Scientist: What is the target, and where does the antibody sit?

Colleague: It is a Mutator family transposase from Hyphomicrobiales, possibly just one domain. The site is mostly helical, with nonpolar patches among charged residues. The structures and binding effects here are all model predictions, so experiments might show something different.

Scientist: The target sequence is: MDKDVAIAILSLAKSTDDIIGKLYTEIERIVDKNLKAQFDKAVGDLMGTIARDLIFPIEKFYPDLTIDDQPNQARP

The starting antibody Fv is: VH: EVQLVESGGGLVQPGGSLRLSCAASGFTFDDYLMHWVRQAPGKGLEWVASIFLEYELTYYADSVKGRFTISADTSKNTAYLQMNSLRAEDTAVYYCARSDFYKGFDYWGQGTLVTVSS VL: DIQMTQSPSSLSASVGDRVTITCRASQSIVFRVAWYQQKPGKAPKLLIYSARLLQSGVPSRFSGSRSGTDFTLTISSLQPEDFATYYCQQYRSWPWTFGQGTKVEIK

Here is the predicted structure of the unmutated complex.
Amino acid sequence: MDKDVAIAILSLAKSTDDIIGKLYTEIERIVDKNLKAQFDKAVGDLMGTIARDLIFPIEKFYPDLTIDDQPNQARP
Amino acid sequence: EVQLVESGGGLVQPGGSLRLSCAASGFTFDDYLMHWVRQAPGKGLEWVASIFLEYELTYYADSVKGRFTISADTSKNTAYLQMNSLRAEDTAVYYCARSDFYKGFDYWGQGTLVTVSS
Amino acid sequence: DIQMTQSPSSLSASVGDRVTITCRASQSIVFRVAWYQQKPGKAPKLLIYSARLLQSGVPSRFSGSRSGTDFTLTISSLQPEDFATYYCQQYRSWPWTFGQGTKVEIK
Repeated sequence: MDKDVAIAILSLAKSTDDIIGKLYTEIERIVDKNLKAQFDKAVGDLMGTIARDLIFPIEKFYPDLTIDDQPNQARP
Repeated sequence: EVQLVESGGGLVQPGGSLRLSCAASGFTFDDYLMHWVRQAPGKGLEWVASIFLEYELTYYADSVKGRFTISADTSKNTAYLQMNSLRAEDTAVYYCARSDFYKGFDYWGQGTLVTVSS
Repeated sequence: DIQMTQSPSSLSASVGDRVTITCRASQSIVFRVAWYQQKPGKAPKLLIYSARLLQSGVPSRFSGSRSGTDFTLTISSLQPEDFATYYCQQYRSWPWTFGQGTKVEIK
């Protein structure tokens, strides 16, 4: 995997937090407690998949992409 | 039920070494991140090191890089912190903690005290 | 490194008071904030994750909120068992970092 491709995928994977944050905001409006919990769990599983299957594999290939000298460097 | 139990703390001279253990039970060890977090007497919490065993990924605070090594043994369901070249500022209670991929530290051990003193 | 600036460093309040503790992140962490309670001689306990989600078993008087990079822990009606030190923590970027803590003293 070329490093510029790894950087691009990592950046996009970490940026999913912006959408996930909006999902959490709308899920909070669900009145049915069981359905809210189901959706909160689904979002948590999604975050787990992004971390395990996209972010951590890239960090294994390129450990220097976890260095904090990059502004707004995210981890899942 | 999830449990984390630390051991291996004690009194050590500057420049010495200690190995801490964190025995875990109640979960699939290699599906989580394992962490060491320390707290100096009367002070706040400081993250020290993390391991994600599935990809053999390790992360360290700058204050301990090159001196501390985090590791794990899935056959014993145990995480370790090897602490070398210890300094007075390493004096703290050391907690082991677990996280998944979307929460902070959801389970903590009771802590083990490390005192680095002449 | 992302600094978490927590305020106040300490406060005194009476049982039944509404208590608010704030953290400000030096950079965007989106929603990746956790709040912990720590009683003397004990390990920290997770209260809130993802800025507002309540950990299982935590009383509903605890709540969290986010406005940009400002994060708030609120105790709606302080109870005697809430005497403790509270920490915020970001888990967006390595190294993961904590606020300096807020000691809540009853009365």

What touches what?

Colleague: The heavy chain surrounds target Phe56 and reaches Met47, while the light chain covers the stretch around Asp17 and Tyr24. Numbering is sequential along each chain. Antibody residues are marked heavy or light, and the others are the target's. Each candidate is compared with the reference, the best design so far.

Scientist: What happens with light Arg32→Tyr/Trp94→Ser?

Colleague: It is predicted to diminish binding sharply. Light Arg32 forms a salt bridge with Asp17, whereas tyrosine lies against Met47. Light Trp94 only grazes the target, and serine makes no lasting contact. The antibody shifts, and light Phe31 loses Ile20 and Met47. The missing charge pair is a plausible cause, though neither mutation is isolated.

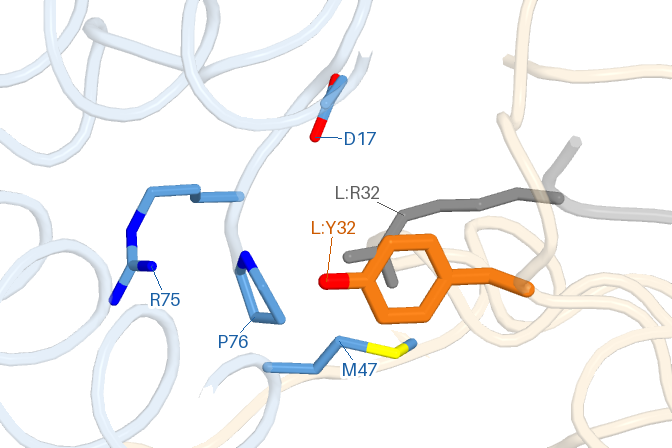
Light Arg32→Tyr near target Asp17 and Met47, with the old side chain gray, the new one orange and target residues blue. The close-ups each come from a single predicted structure, whose polar contacts are dashed; a bond that most other predictions lack is treated as absent in the text.

Scientist: And light Phe31→Tyr/Leu53→Met?

Colleague: That comes out far behind in the prediction. In a shifted pose, light Tyr31 gains a hydrogen bond to Asp17 but loses the phenylalanine's contact with Tyr24. Light Met53 keeps the leucine's contact with Tyr24 and adds Asp40. This candidate alone cannot apportion the loss.

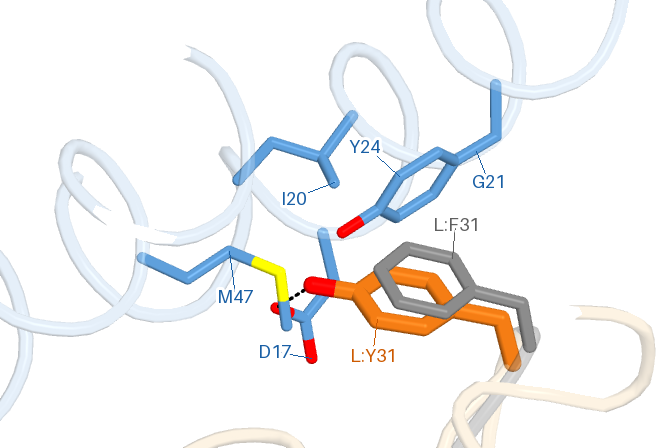
Light Phe31→Tyr among target Asp17, Ile20, Gly21, Tyr24 and Met47.

Scientist: What about heavy Asp31→Glu with light Ser93→Gly?

Colleague: The prediction is essentially unchanged. Either acid at heavy 31 only brushes target Arg52. Light Ser93 has no stable contact, and glycine just skims Asp68. The pose moves, but these contacts seem too marginal to matter.

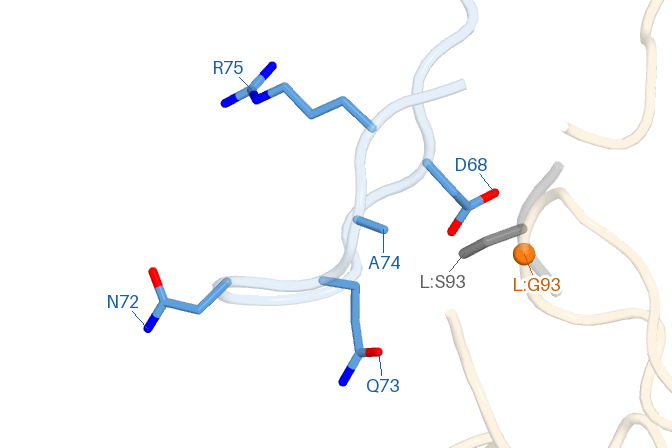
Light Ser93→Gly near target Asp68 and Asn72.

Scientist: How does heavy Tyr59→Leu fare?

Colleague: It draws level in silico. Leucine keeps the contact with Thr66 but cannot make the tyrosine's hydrogen bond to Glu59. Contacts gained elsewhere, including a salt bridge from light Arg52 to Asp40, may compensate.

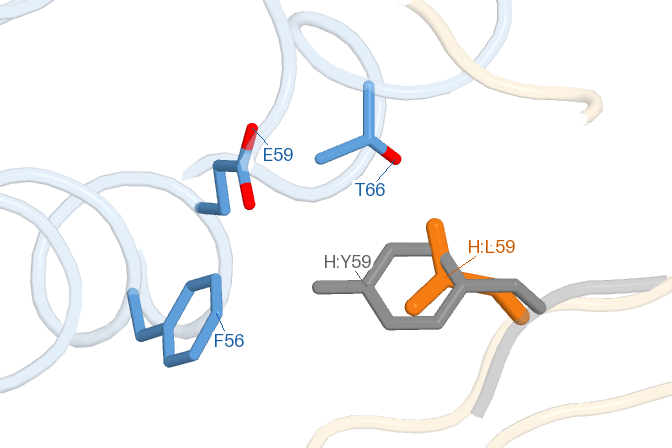
Heavy Tyr59→Leu beside target Phe56, Glu59 and Thr66.

Scientist: And light Phe31→Tyr by itself?

Colleague: It is computed to be unfavorable. The ring keeps its neighbors, including Ile20, Tyr24 and Met47, and adds a hydrogen bond to Asp17, while light Arg92 loses its bond to the Lys14 backbone. A hydroxyl may fit poorly in this largely nonpolar spot. The earlier pair does worse still, suggesting that light Leu53→Met adds a cost there.

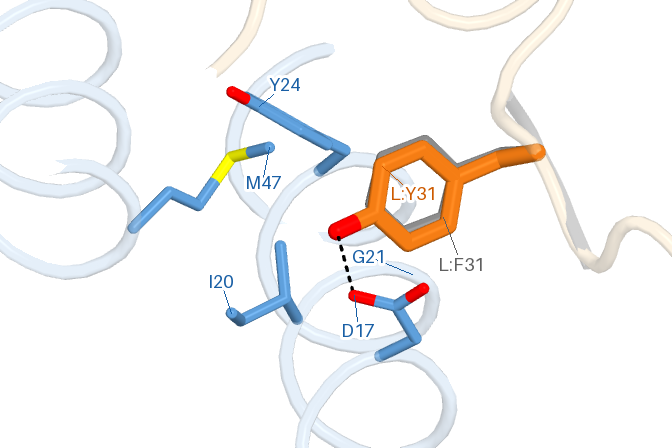
Light Phe31→Tyr with target Asp17, Ile20, Gly21, Tyr24 and Met47.

Scientist: What does light Ser28→Gly do?

Colleague: Predicted binding stays about the same. Neither residue holds a contact with the target. The salt bridge from light Arg52 to Asp40 appears again, without evident benefit.

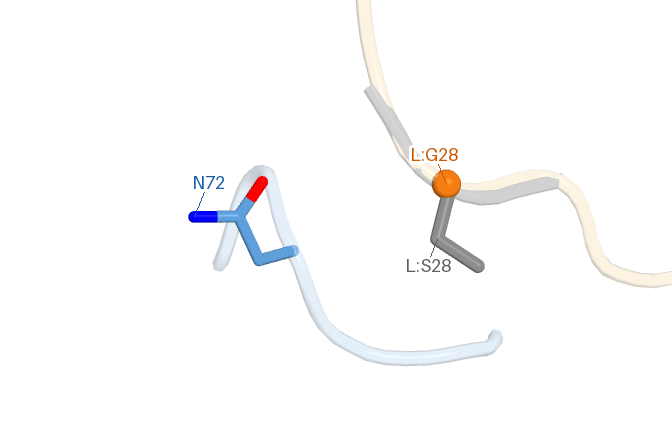
Light Ser28→Gly with target Asn72.

Scientist: What about heavy Phe52→Val/Tyr55→Phe?

Colleague: This candidate outperforms the reference in silico and replaces it. Heavy Val52 still touches Phe56. Heavy Phe55 keeps the tyrosine's packing against target Arg52, Phe56, Pro57 and Lys60, without its hydrogen bonds. As the antibody resettles, heavy Leu33 leaves Phe56 and light Arg52 pairs with Asp40. Smaller, nonpolar side chains may seat better here, but the contacts give no clear explanation, and neither mutation can take sole credit.

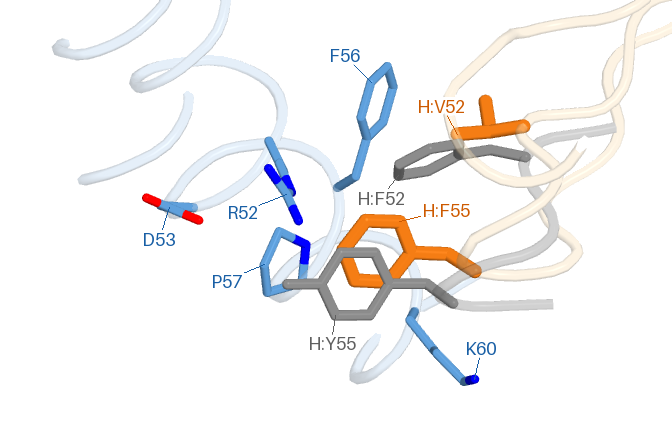
Heavy Phe52→Val/Tyr55→Phe around target Arg52, Phe56, Pro57 and Lys60.

Scientist: How does light Phe31→Thr/Leu53→Ala compare?

Colleague: It underperforms badly in silico. Light Thr31 merely grazes Gly21, where phenylalanine spans the patch from Asp17 to Met47. Light Ala53 loses the leucine's contacts with Tyr24 and Asp40, and the pose changes. Shrinking both probably leaves too much nonpolar surface uncovered.

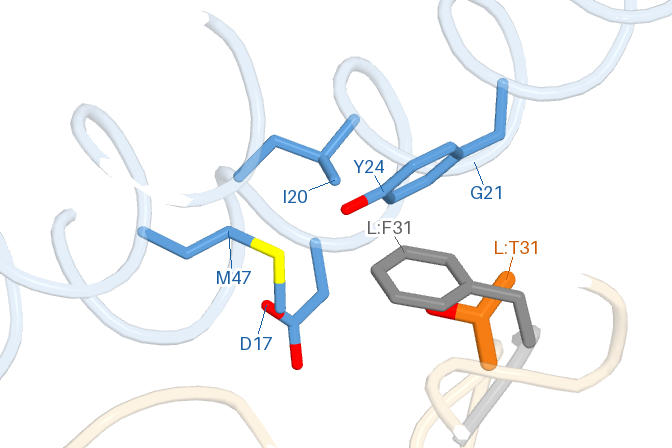
Light Phe31→Thr facing target Asp17, Ile20, Gly21, Tyr24 and Met47.

Scientist: And heavy Tyr102→Thr?

Colleague: It is computed to be neutral. Despite some repositioning, threonine rests against Gly44 and Met47 as tyrosine does, so the ring appears dispensable.

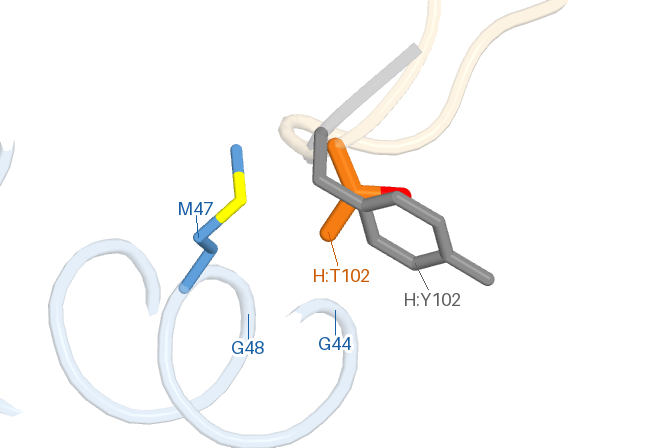
Heavy Tyr102→Thr beside target Gly44, Met47 and Gly48.

Scientist: What comes of light Arg52→Tyr?

Colleague: The prediction is roughly a tie. Tyrosine gives up salt bridges to Glu28 and Asp40 and a hydrogen bond to the Tyr24 backbone, yet still lies against Tyr24 and Glu28 in an adjusted pose. Packing may matter more than charge here.

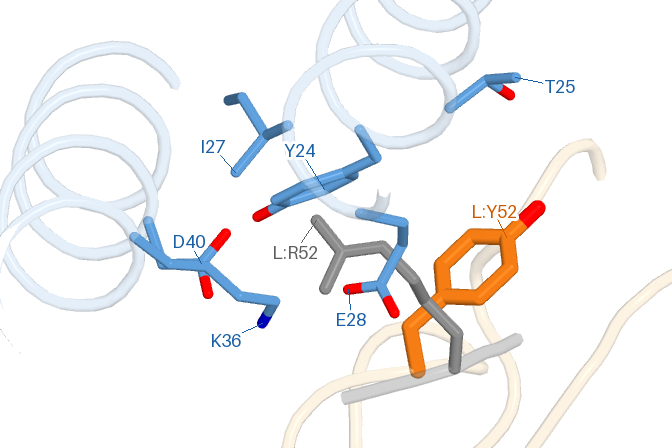
Light Arg52→Tyr near target Tyr24, Glu28 and Asp40.

Scientist: What about heavy Tyr102→Ile with light Arg32→Leu?

Colleague: The pair is computed to be strongly unfavorable. Heavy Ile102 keeps Gly44 but trades Met47 for Asp45. Light Leu32 touches Met47 and lacks the salt bridge to Asp17. The antibody moves, with heavy Phe101 losing Ala51 and light Phe31 losing Asp17. Both candidates lacking light Arg32 fall far behind, which points to that charge, although each carries another mutation.

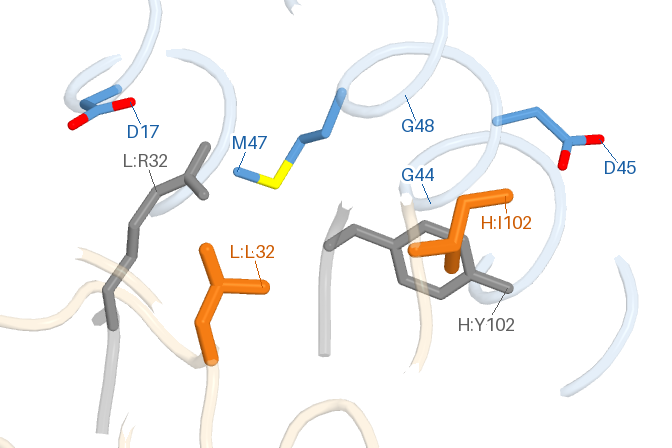
Heavy Tyr102→Ile and light Arg32→Leu with target Asp17, Gly44, Asp45 and Met47.

Scientist: And light Trp94→Arg?

Colleague: It is predicted to boost binding, and becomes the reference. Tryptophan has no lasting contact here, while arginine forms a salt bridge with Glu59 as the pose adjusts. A long, positive side chain seems to reach an acidic area that the ring leaves unused.

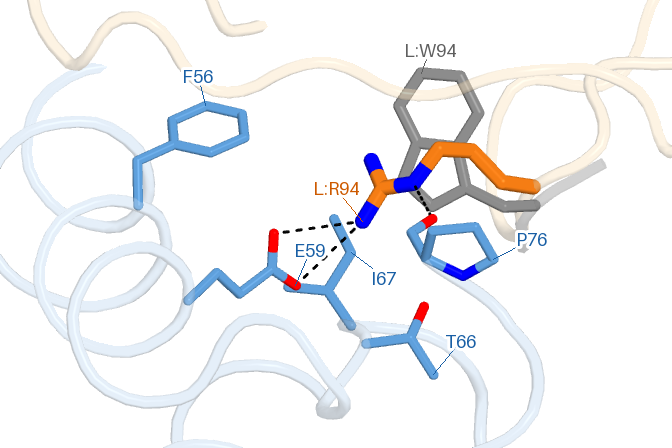
Light Trp94→Arg near target Phe56, Glu59, Thr66 and Ile67.

Scientist: What does light Val30→Thr do?

Colleague: It makes no appreciable difference in silico. The similarly shaped threonine stays against Asp17 and adds a hydrogen bond to it, while light Arg92 gains contact with Lys14. The new bond may only repay the cost of displacing water.

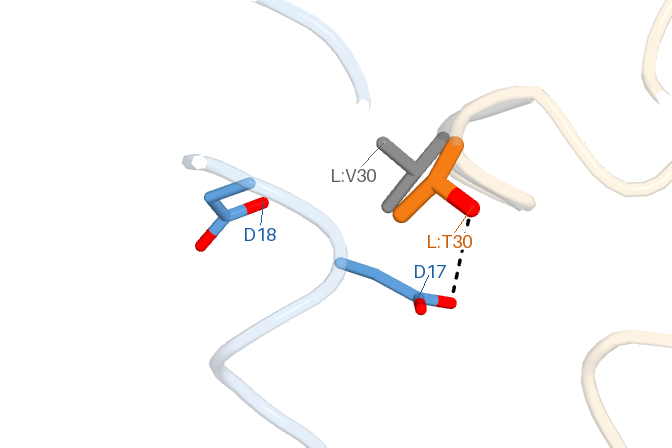
Light Val30→Thr beside target Asp17 and Asp18.

Scientist: How about heavy Phe29→Ile?

Colleague: It comes out even in the prediction. Neither side chain engages the target. Heavy Phe55 and Leu57 loosen their hold on Lys60, at no apparent cost.

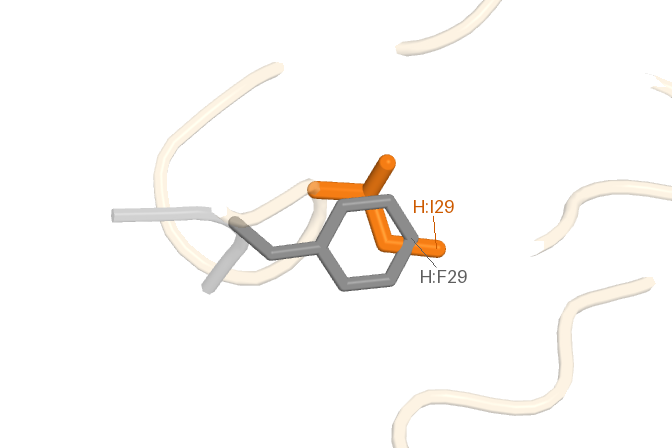
Heavy Phe29→Ile, with no target residue close enough to be drawn.

Scientist: And light Ser93→Asn?

Colleague: Computed binding holds steady. Serine only brushes Asp68, whereas asparagine hydrogen bonds to Lys14. Light Arg92 also gains contact with Lys14, but heavy Phe55 loses its packing against Lys60, so the changes may cancel.

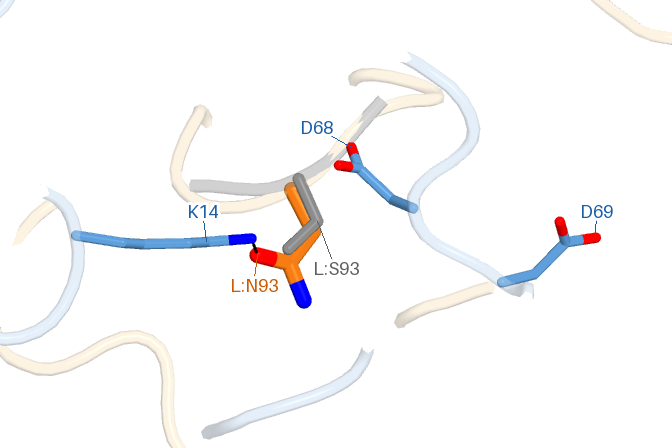
Light Ser93→Asn near target Lys14, Asp68 and Asp69.

Scientist: What happens with light Tyr91→Leu/Ser93→Asn?

Colleague: It comes out ahead in the prediction and becomes the reference. Light Asn93 again bonds to Lys14, and now also lies against Asp68 and bonds to its backbone. Heavy Tyr59 gains contact with Phe56. Neither tyrosine nor leucine at light 91 holds a target contact. Since asparagine alone is neutral, the leucine seems to matter, perhaps by letting the loop settle differently, but it is never tried alone.

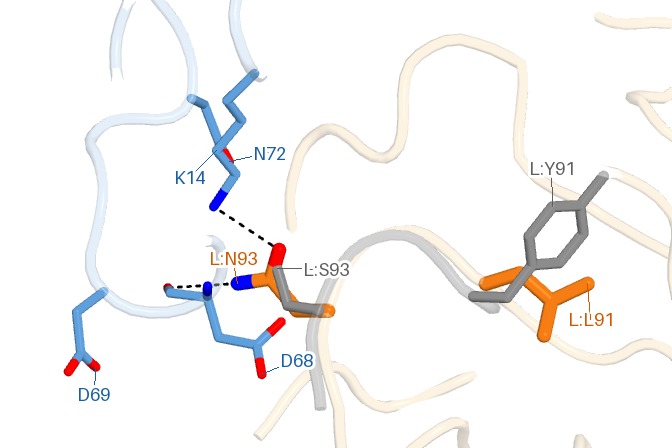
Light Tyr91→Leu/Ser93→Asn with target Lys14, Asp68, Asp69 and Asn72.

Scientist: Which design is best overall?

Colleague: That one, carrying heavy Phe52→Val/Tyr55→Phe and light Tyr91→Leu/Ser93→Asn/Trp94→Arg. It comes out far ahead of the start in the prediction, with a confidently modelled interface.

Its sequence is: VH: EVQLVESGGGLVQPGGSLRLSCAASGFTFDDYLMHWVRQAPGKGLEWVASIVLEFELTYYADSVKGRFTISADTSKNTAYLQMNSLRAEDTAVYYCARSDFYKGFDYWGQGTLVTVSS VL: DIQMTQSPSSLSASVGDRVTITCRASQSIVFRVAWYQQKPGKAPKLLIYSARLLQSGVPSRFSGSRSGTDFTLTISSLQPEDFATYYCQQLRNRPWTFGQGTKVEIK

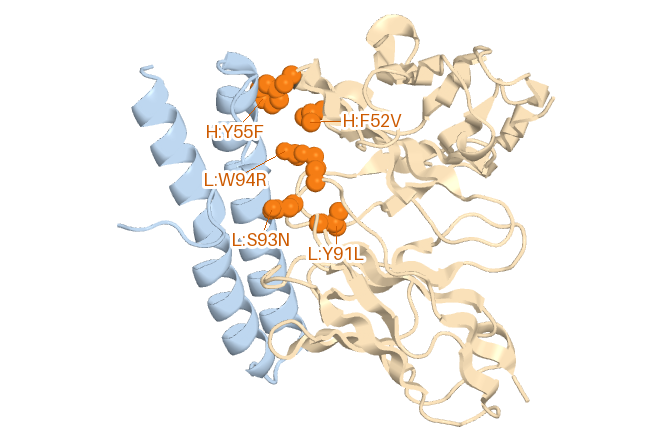
The whole final complex, with the target pale blue, the antibody pale orange and side chains that differ from the start as orange spheres.

Scientist: So what does this target want from a binder?

Colleague: The predictions favor nonpolar cover on two patches. Heavy Val52, Phe55, Leu57 and Phe101 surround target Phe56, while light Phe31 fills the surface by Ile20, Tyr24 and Met47, with light Leu53 also against Tyr24.

They also favor positive side chains at particular acids: light Arg32 and Arg92 at Asp17, and light Arg94 at Glu59 and, in the final design, Asp68. Polar light Asn93 links Lys14 and Asp68, though it helps only alongside light Leu91. Heavy 59 and 102 and light 30 and 52 each tolerate a substitution.

The predictions argue against adding a hydroxyl at light 31 and, from paired mutations only, against shrinking light 31 and 53 or removing the charge at light 32. An extra hydrogen bond alone is no assurance of better predicted binding.